Researcher: A tryptophan on a helix stands out in this site on a DUF4327 domain-containing protein from Planktothrix. The target sequence is: MSQKVIHPMDKLQRQVDSLVKSDIIKPSDSLWKIALLYGDEWKYWKQELLEFGFSMQDPLSELLAVEAWDEDED

The starting nanobody is: QVQLQESGGGLVQAGGSLRVSCAASGRTFNIVGIAWFRQAPGKEREFLAAMTRGGSTTYGDSVRGRFTISRDYAKNSVDLQLDGLRPEDTAVYYCAALVPLRTGGRVRLDDYWGQGTQVTVSS

Structure prediction before any mutation:
Amino acid sequence: MSQKVIHPMDKLQRQVDSLVKSDIIKPSDSLWKIALLYGDEWKYWKQELLEFGFSMQDPLSELLAVEAWDEDED
Amino acid sequence: QVQLQESGGGLVQAGGSLRVSCAASGRTFNIVGIAWFRQAPGKEREFLAAMTRGGSTTYGDSVRGRFTISRDYAKNSVDLQLDGLRPEDTAVYYCAALVPLRTGGRVRLDDYWGQGTQVTVSS
């Protein structure tokens, strides 16, 4: 095993950031558009997003602004 | 271009059921997916459910278990079955389609909206 484990939401953020930088979607677009792009894989992220307080109408700019998905308690 | 038309709204008693349909026409082969929303007077538009081209679905938390999204291939529509209706479900129900738009060397995902269909639930 040579691959480090990355928080799943970091992967989503990077993919969404790439879509925004490519002008495919806008930062003002809502999460429901990402859900449609991801299909079956969306339920993998949906639970974490809901627990973090996101809704399907929230803009992608709020998703991209998250600096940490799990905070160091130490 | 994509045109969407909602239908199936109406007046129904509390506890009843209703099926709303989103019919798409025009360049429909490019649709990535269809989402359903509703908007009651004085409130923000609320996400209800979505279905991708491949058939994957997701639901909003407020309607989980009561509403079911499905595709009708004969009508070329994406339908939302509304069960266990309550007066607070009274709203205009909208569908939206997510479509790639190619302009020059760029691709952008645009959303197209129908005009909505009124659902009124009486006590």

How do they meet?

Modeller: The target's Trp32 lies against the binder's Ala35, Phe37 and Phe47, with CDR2 and CDR3 contacting residues around it. Numbering is sequential along each chain, with no antibody scheme. All structures and binding effects here are predictions, not experimental findings.

Researcher: In the binder, p.Ser56Arg/p.Arg106Thr replaces a CDR2 serine hydrogen-bonded to target Asp40 and a CDR3 arginine salt-bridged to target Asp23. Is binding stronger or weaker?

Modeller: Much weaker, the predictions say, with no reliable pose. Arginine may crowd the space beside target Gly39, and threonine cannot form the salt bridge. Either could be responsible.

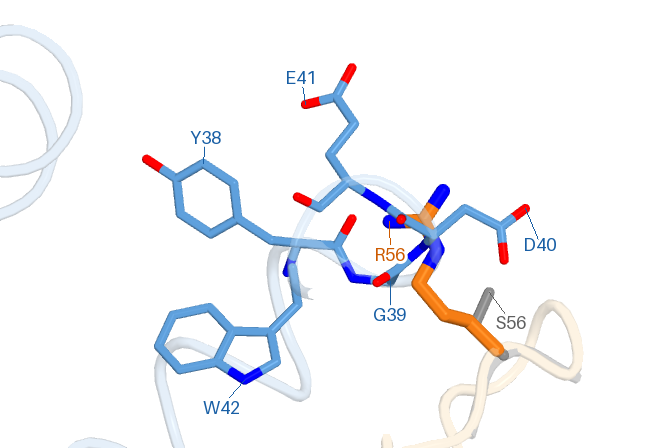
The p.Ser56Arg variant is laid onto the earlier pose near target Gly39 and Asp40, with the old side chain gray, the new one orange and target residues blue. Here and below, any dashes link polar atoms that lie close in one sampled model; the text counts only contacts that most of the models share.

Researcher: Would p.Arg108Leu/p.Leu109Ala strengthen the grip? Arg108 only grazes the target, while Leu109 rests against target Ile24, Ile25 and Leu37 and shares a backbone hydrogen bond with Ile24.

Modeller: No, the predicted grip weakens sharply and placement becomes uncertain. Alanine probably covers too little of that hydrophobic patch, though the other mutation may contribute.

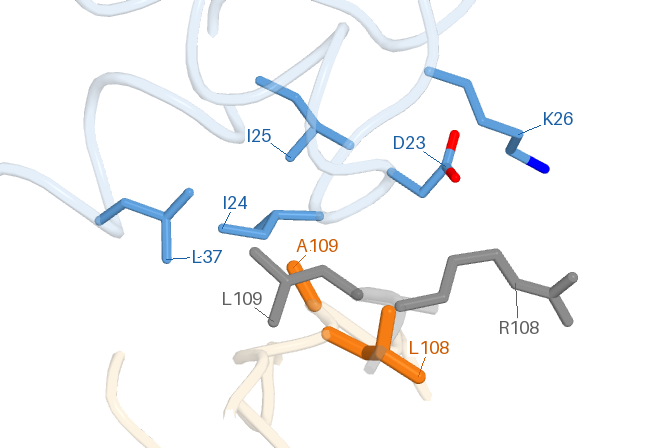
The p.Arg108Leu/p.Leu109Ala side chains appear with target Ile24, Ile25, Lys26 and Leu37.

Researcher: Gly33 in CDR1 brushes target Leu36. Does p.Gly33Arg make a better or a worse binder?

Modeller: A far worse one in the model, without a dependable pose. There may be no room for a long, charged side chain against the helix.

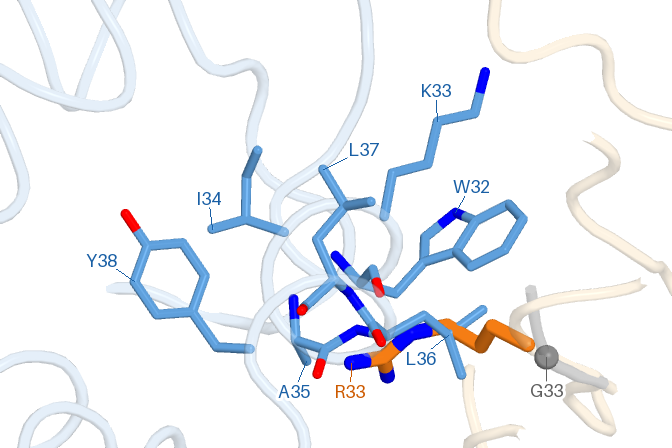
The p.Gly33Arg variant is overlaid on the earlier pose beside target Trp32 through Tyr38.

Researcher: Thr58 in CDR2 contacts target Trp42, and Val107 in CDR3 skims target Asp23 and Ile24. Stronger or weaker with p.Thr58Ser/p.Val107Ile?

Modeller: Far weaker predicted binding, with no trustworthy arrangement. Serine may offer Trp42 too little surface, or isoleucine may disturb CDR3. The pair leaves that unresolved.

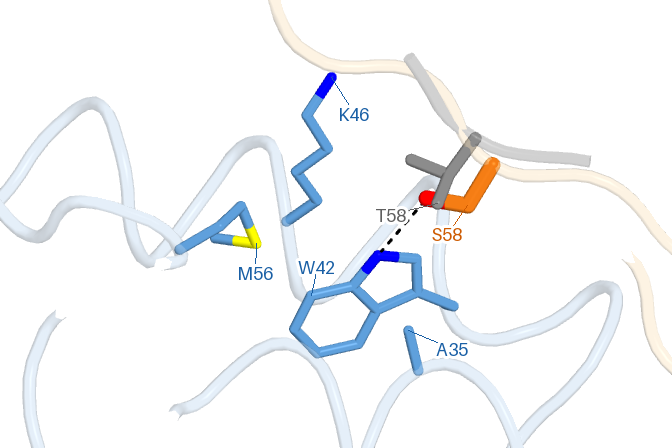
The p.Thr58Ser mutation is shown with target Trp42, Lys46 and Met56.

Researcher: The binder's Val32, in CDR1, lightly touches target Leu36. Would p.Val32Leu tighten the hold?

Modeller: No, predicted binding stays roughly where it was. Leucine grazes target Leu37 instead, apparently trading one marginal contact for another. The starting sequence remains the working design.

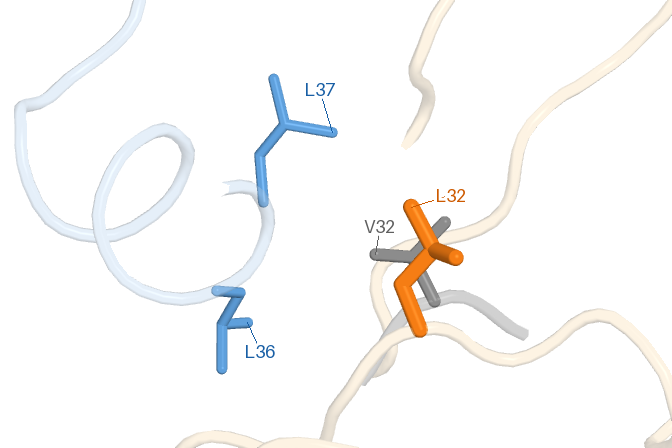
The p.Val32Leu mutation appears beside target Leu36 and Leu37.

Researcher: Better or worse with p.Ile34Val/p.Ser56Lys? Ile34 in CDR1 just reaches target Leu36, and Ser56 sits against target Gly39 and Asp40.

Modeller: Much worse, as computed, and the pose is unresolved. A nearby aspartate does not guarantee that a long positive side chain fits. Both designs placing one here carry another mutation, however, so blame is uncertain.

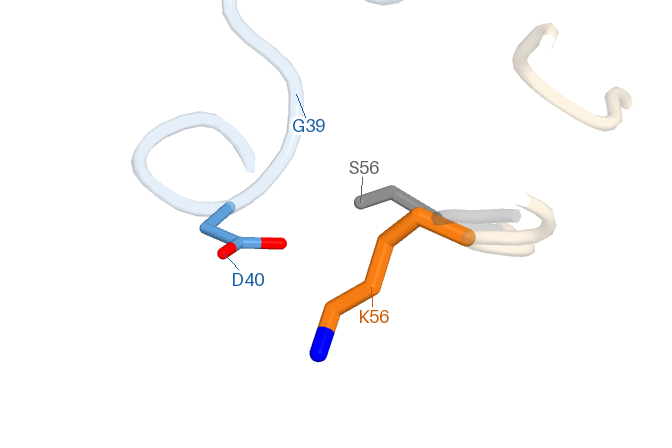
The p.Ser56Lys mutation is drawn with target Gly39 and Asp40.

Researcher: Ala35 lies directly against target Trp32. Does p.Ala35Ile give stronger or weaker binding?

Modeller: Far weaker in prediction, with no convincing complex. The small alanine probably leaves space for the tryptophan ring, which a branched isoleucine would invade.

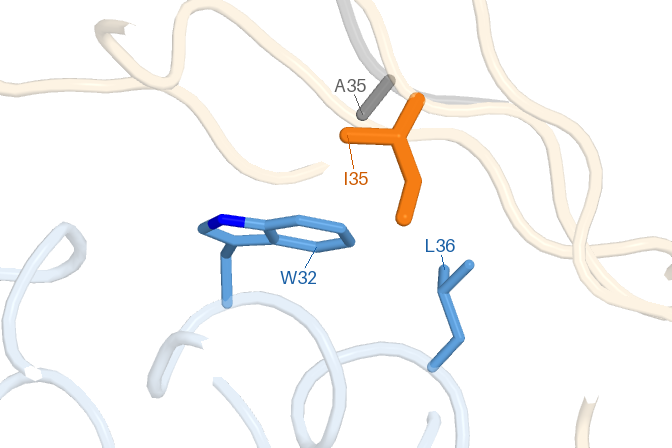
The p.Ala35Ile mutation is shown near target Trp32 and Leu36.

Researcher: Leu98 in CDR3 contacts target Lys33 and Leu36, while Arg108 skirts target Asp23, Ile24 and Lys26. Would p.Leu98Phe/p.Arg108Leu improve the grip?

Modeller: No, the modelled grip is much poorer and its geometry unclear. A rigid ring may fit badly where leucine sits, but p.Arg108Leu also appears in an earlier weakened design and could matter.

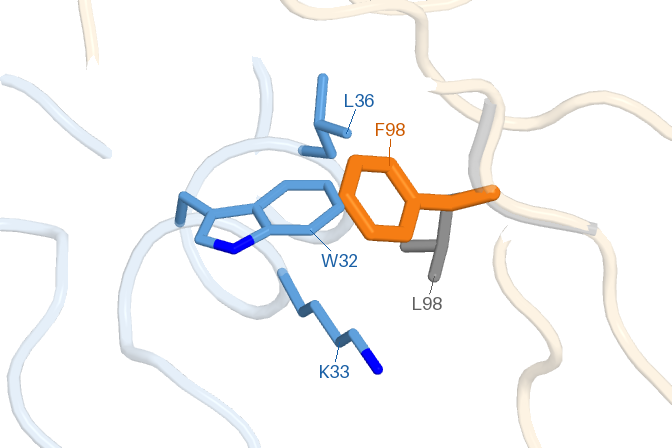
The p.Leu98Phe variant is laid onto the earlier pose by target Trp32, Lys33 and Leu36.

Researcher: Asp111 in CDR3 touches target Trp32 and forms a salt bridge with target Lys33. Is p.Asp111Pro a better or a worse binder?

Modeller: It is predicted to be far worse, with no settled pose. Proline removes the negative charge and constrains the backbone, and both could hurt.

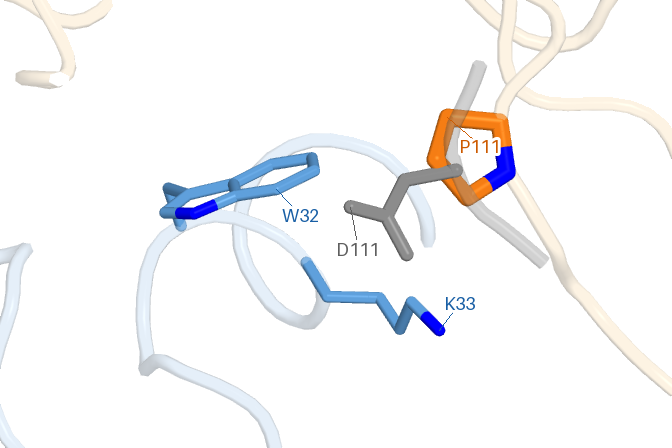
The p.Asp111Pro mutation appears with target Trp32 and Lys33.

Researcher: With p.Leu98Gly/p.Leu109Ala, the leucines contacting target Leu36 and the Ile24 patch both shrink. Stronger or weaker?

Modeller: Much weaker by prediction, and the binder finds no clear position. Lost hydrophobic surface is the likely cause, though neither leucine's share is isolated.

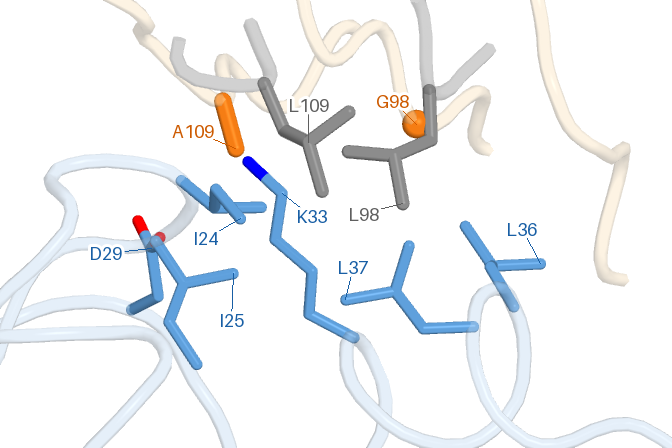
The p.Leu98Gly/p.Leu109Ala mutations are shown with target Ile24, Ile25, Lys33, Leu36 and Leu37.

Researcher: The backbone of Tyr59 in CDR2 hydrogen-bonds to target Lys46, and Asp111 pairs with target Lys33. Would p.Tyr59Asp/p.Asp111Tyr strengthen binding?

Modeller: No, expected binding drops steeply, without a credible pose. Tyrosine, like proline, cannot keep the Lys33 salt bridge, although the mutation at 59 may add harm.

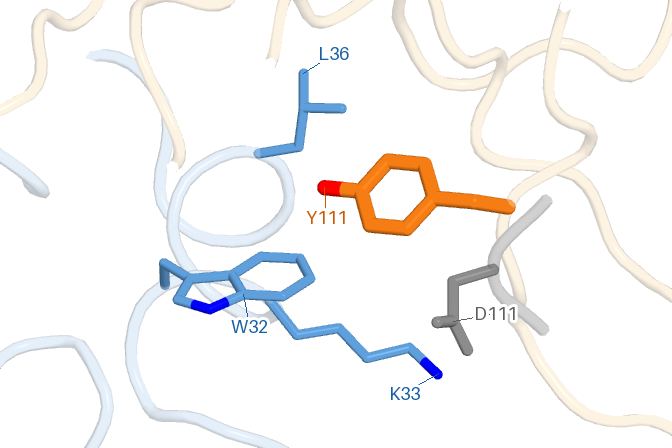
The p.Asp111Tyr mutation is drawn beside target Trp32, Lys33 and Leu36.

Researcher: Back at Gly33, on the edge of target Leu36, is p.Gly33Tyr better or worse?

Modeller: Far worse in the predictions, with placement again doubtful. Since an uncharged ring fares as poorly as arginine, bulk or the loss of glycine's flexibility is likelier than charge to be the problem.

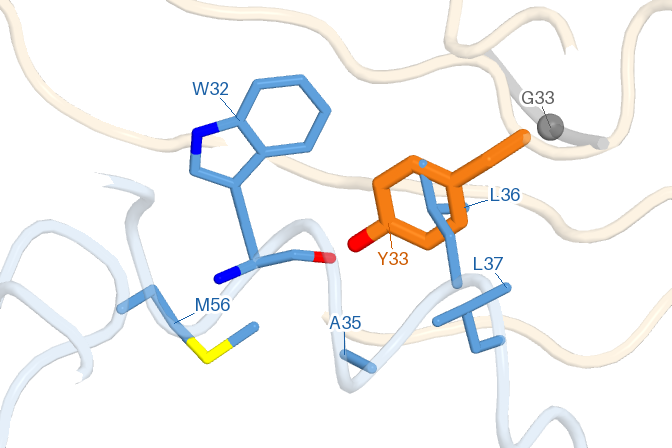
The p.Gly33Tyr variant is overlaid on the earlier pose near target Trp32, Leu36 and Met56.

Researcher: Ala96 in CDR3 grazes target Trp32, and Asp111 meets both Trp32 and Lys33. Stronger or weaker with p.Ala96Tyr/p.Asp111Arg?

Modeller: Much weaker, as modelled, with no dependable complex. Arginine puts a positive charge beside Lys33, and tyrosine may crowd Trp32. All these replacements of Asp111 give up its salt bridge.

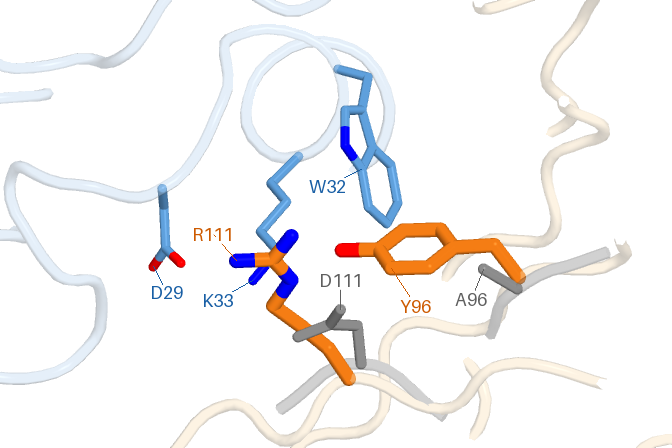
The p.Ala96Tyr/p.Asp111Arg variant is laid onto the earlier pose by target Asp29, Trp32 and Lys33.

Researcher: Thr52 in CDR2 rests against target Leu36. Would p.Thr52Ser firm up the grip?

Modeller: Yes, it strengthens predicted binding and becomes the working design. Serine only brushes Leu36 and Gly39, but its neighbours rearrange. Binder Ser56 swaps its hydrogen bonds to target Asp40 for one to the Gly39 backbone, and binder Thr58 moves from target Trp42 to Met56. The backbone of binder Phe47 gains a hydrogen bond to target Gln57. Removing a methyl group perhaps lets this face settle more comfortably.

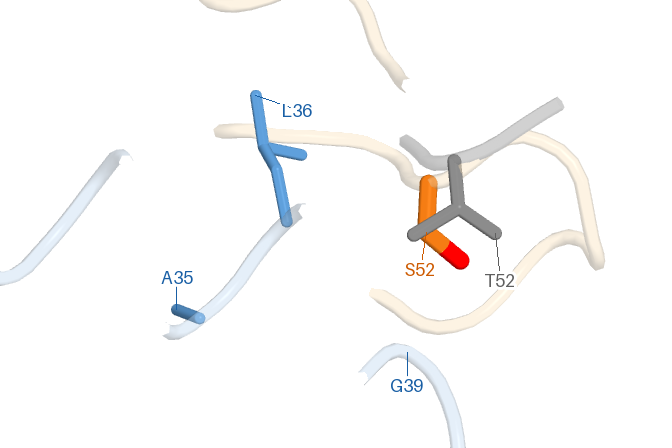
The p.Thr52Ser mutation appears with target Ala35, Leu36 and Gly39.

Researcher: Thr58 now contacts target Met56. Does adding p.Thr58Gln make a better or a worse binder?

Modeller: A better one, by prediction, so it joins the working design. Glutamine keeps the Met56 contact, lies along target Lys46 and hydrogen-bonds to it, probably thanks to its longer reach. Binder Ser56 loses its bond to Gly39, while binder Arg108 no longer sits close to the like-charged target Lys26.

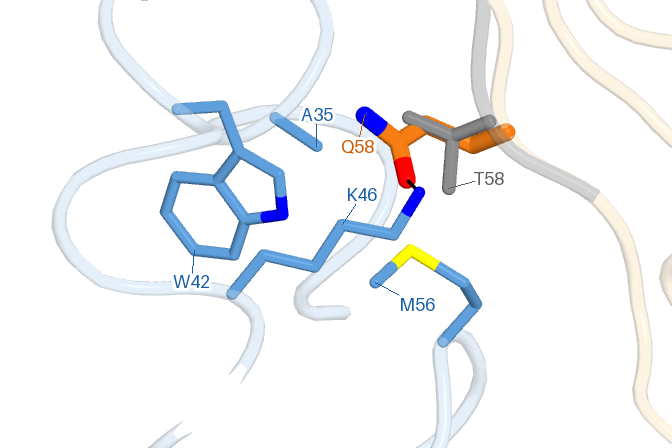
The p.Thr58Gln mutation is shown among target Trp42, Lys46 and Met56.

Researcher: Neither Asn30 in CDR1 nor Pro100 in CDR3 keeps steady contact with the target. Stronger or weaker with p.Asn30Asp/p.Pro100Val?

Modeller: Stronger, according to the model, and both enter the working design. Neither new residue touches the target consistently, so contacts do not explain the gain, and neither can be credited alone.

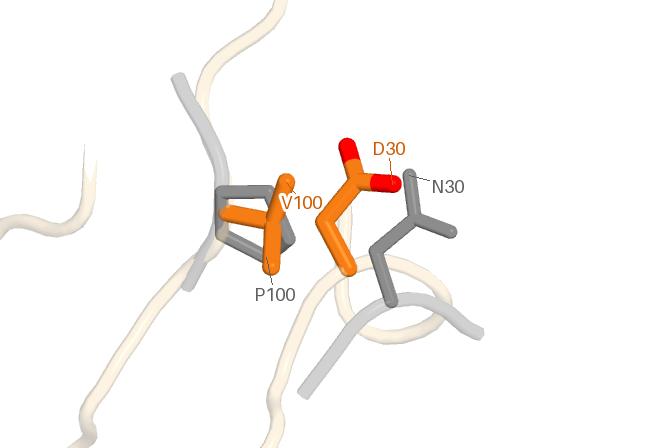
The p.Asn30Asp/p.Pro100Val mutations are shown with no target residue close enough to draw.

Researcher: Leu98 still lies against target Lys33 and Leu36. Would p.Leu98Lys strengthen the hold?

Modeller: No, the predicted hold weakens greatly and the pose becomes unreliable. Lysine brings positive charge to a hydrophobic contact beside another lysine. Together with the paired phenylalanine and glycine designs, this suggests that leucine's size and nonpolar character both suit the spot.

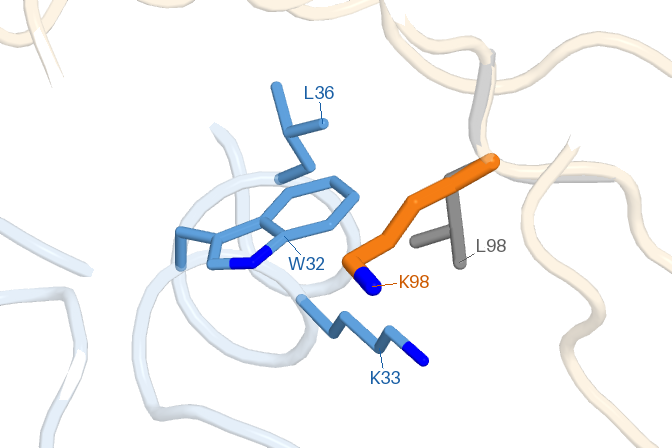
The p.Leu98Lys variant is overlaid on the earlier pose near target Trp32, Lys33 and Leu36.

Researcher: Binder Val32 has only its light touch on target Leu36. Is p.Val32Trp better or worse?

Modeller: Worse in prediction, so valine stays. The new tryptophan makes no steady target contact. Binder Phe37 gains contact with target Gln57, and binder Ala96 and Asp111 with target Trp32, but Phe47 loses its hydrogen bond to Gln57 and Leu109 its packing against Ile24. Leucine is tolerated here, so the larger ring may be shifting the binder's seating.

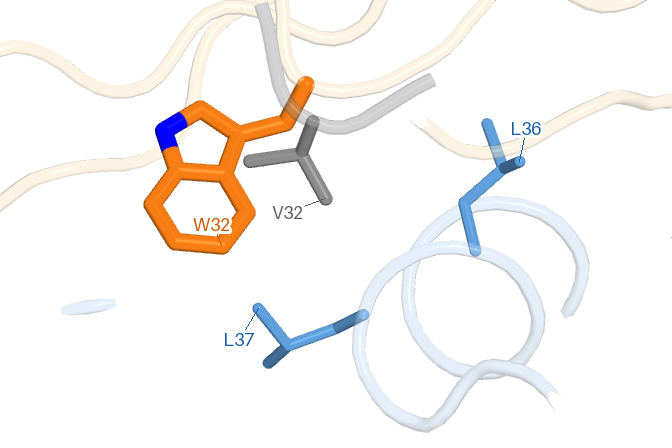
The p.Val32Trp mutation appears near target Leu36 and Leu37.

Researcher: Which design is best overall?

Modeller: The one carrying p.Asn30Asp/p.Thr52Ser/p.Thr58Gln/p.Pro100Val. It is predicted to bind far better than the start, with a confidently modelled interface. Its sequence is: QVQLQESGGGLVQAGGSLRVSCAASGRTFDIVGIAWFRQAPGKEREFLAAMSRGGSTQYGDSVRGRFTISRDYAKNSVDLQLDGLRPEDTAVYYCAALVVLRTGGRVRLDDYWGQGTQVTVSS

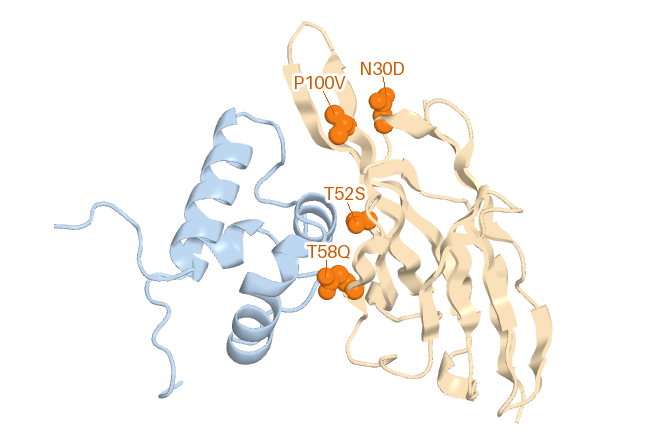
The whole final complex shows the target in pale blue, the binder in pale orange and the side chains that differ from the start as orange spheres.

Researcher: What does this target want from a binder?

Modeller: The predictions favor a close hydrophobic fit around target Trp32 and Leu36, supplied by the binder's small Ala35 and Ala50, aromatic Phe37 and Phe47, and aliphatic Leu98. Binder Leu109 covers target Ile24, Ile25 and Leu37, though its importance is inferred only from paired mutations.

Around that core, they favor an acidic side chain at binder position 111 for target Lys33, a small serine at 52, and glutamine at 58 to reach target Lys46. The backbones of binder Arg45 and Phe47 add hydrogen bonds to target Gln57.

They argue against bulk at binder positions 33 and 35, tryptophan at 32, positive charge at 98 and, less certainly, long basic side chains at 56. A larger side chain helps in these predictions where it reaches a suitable partner, while positions tight against the helix favor staying small.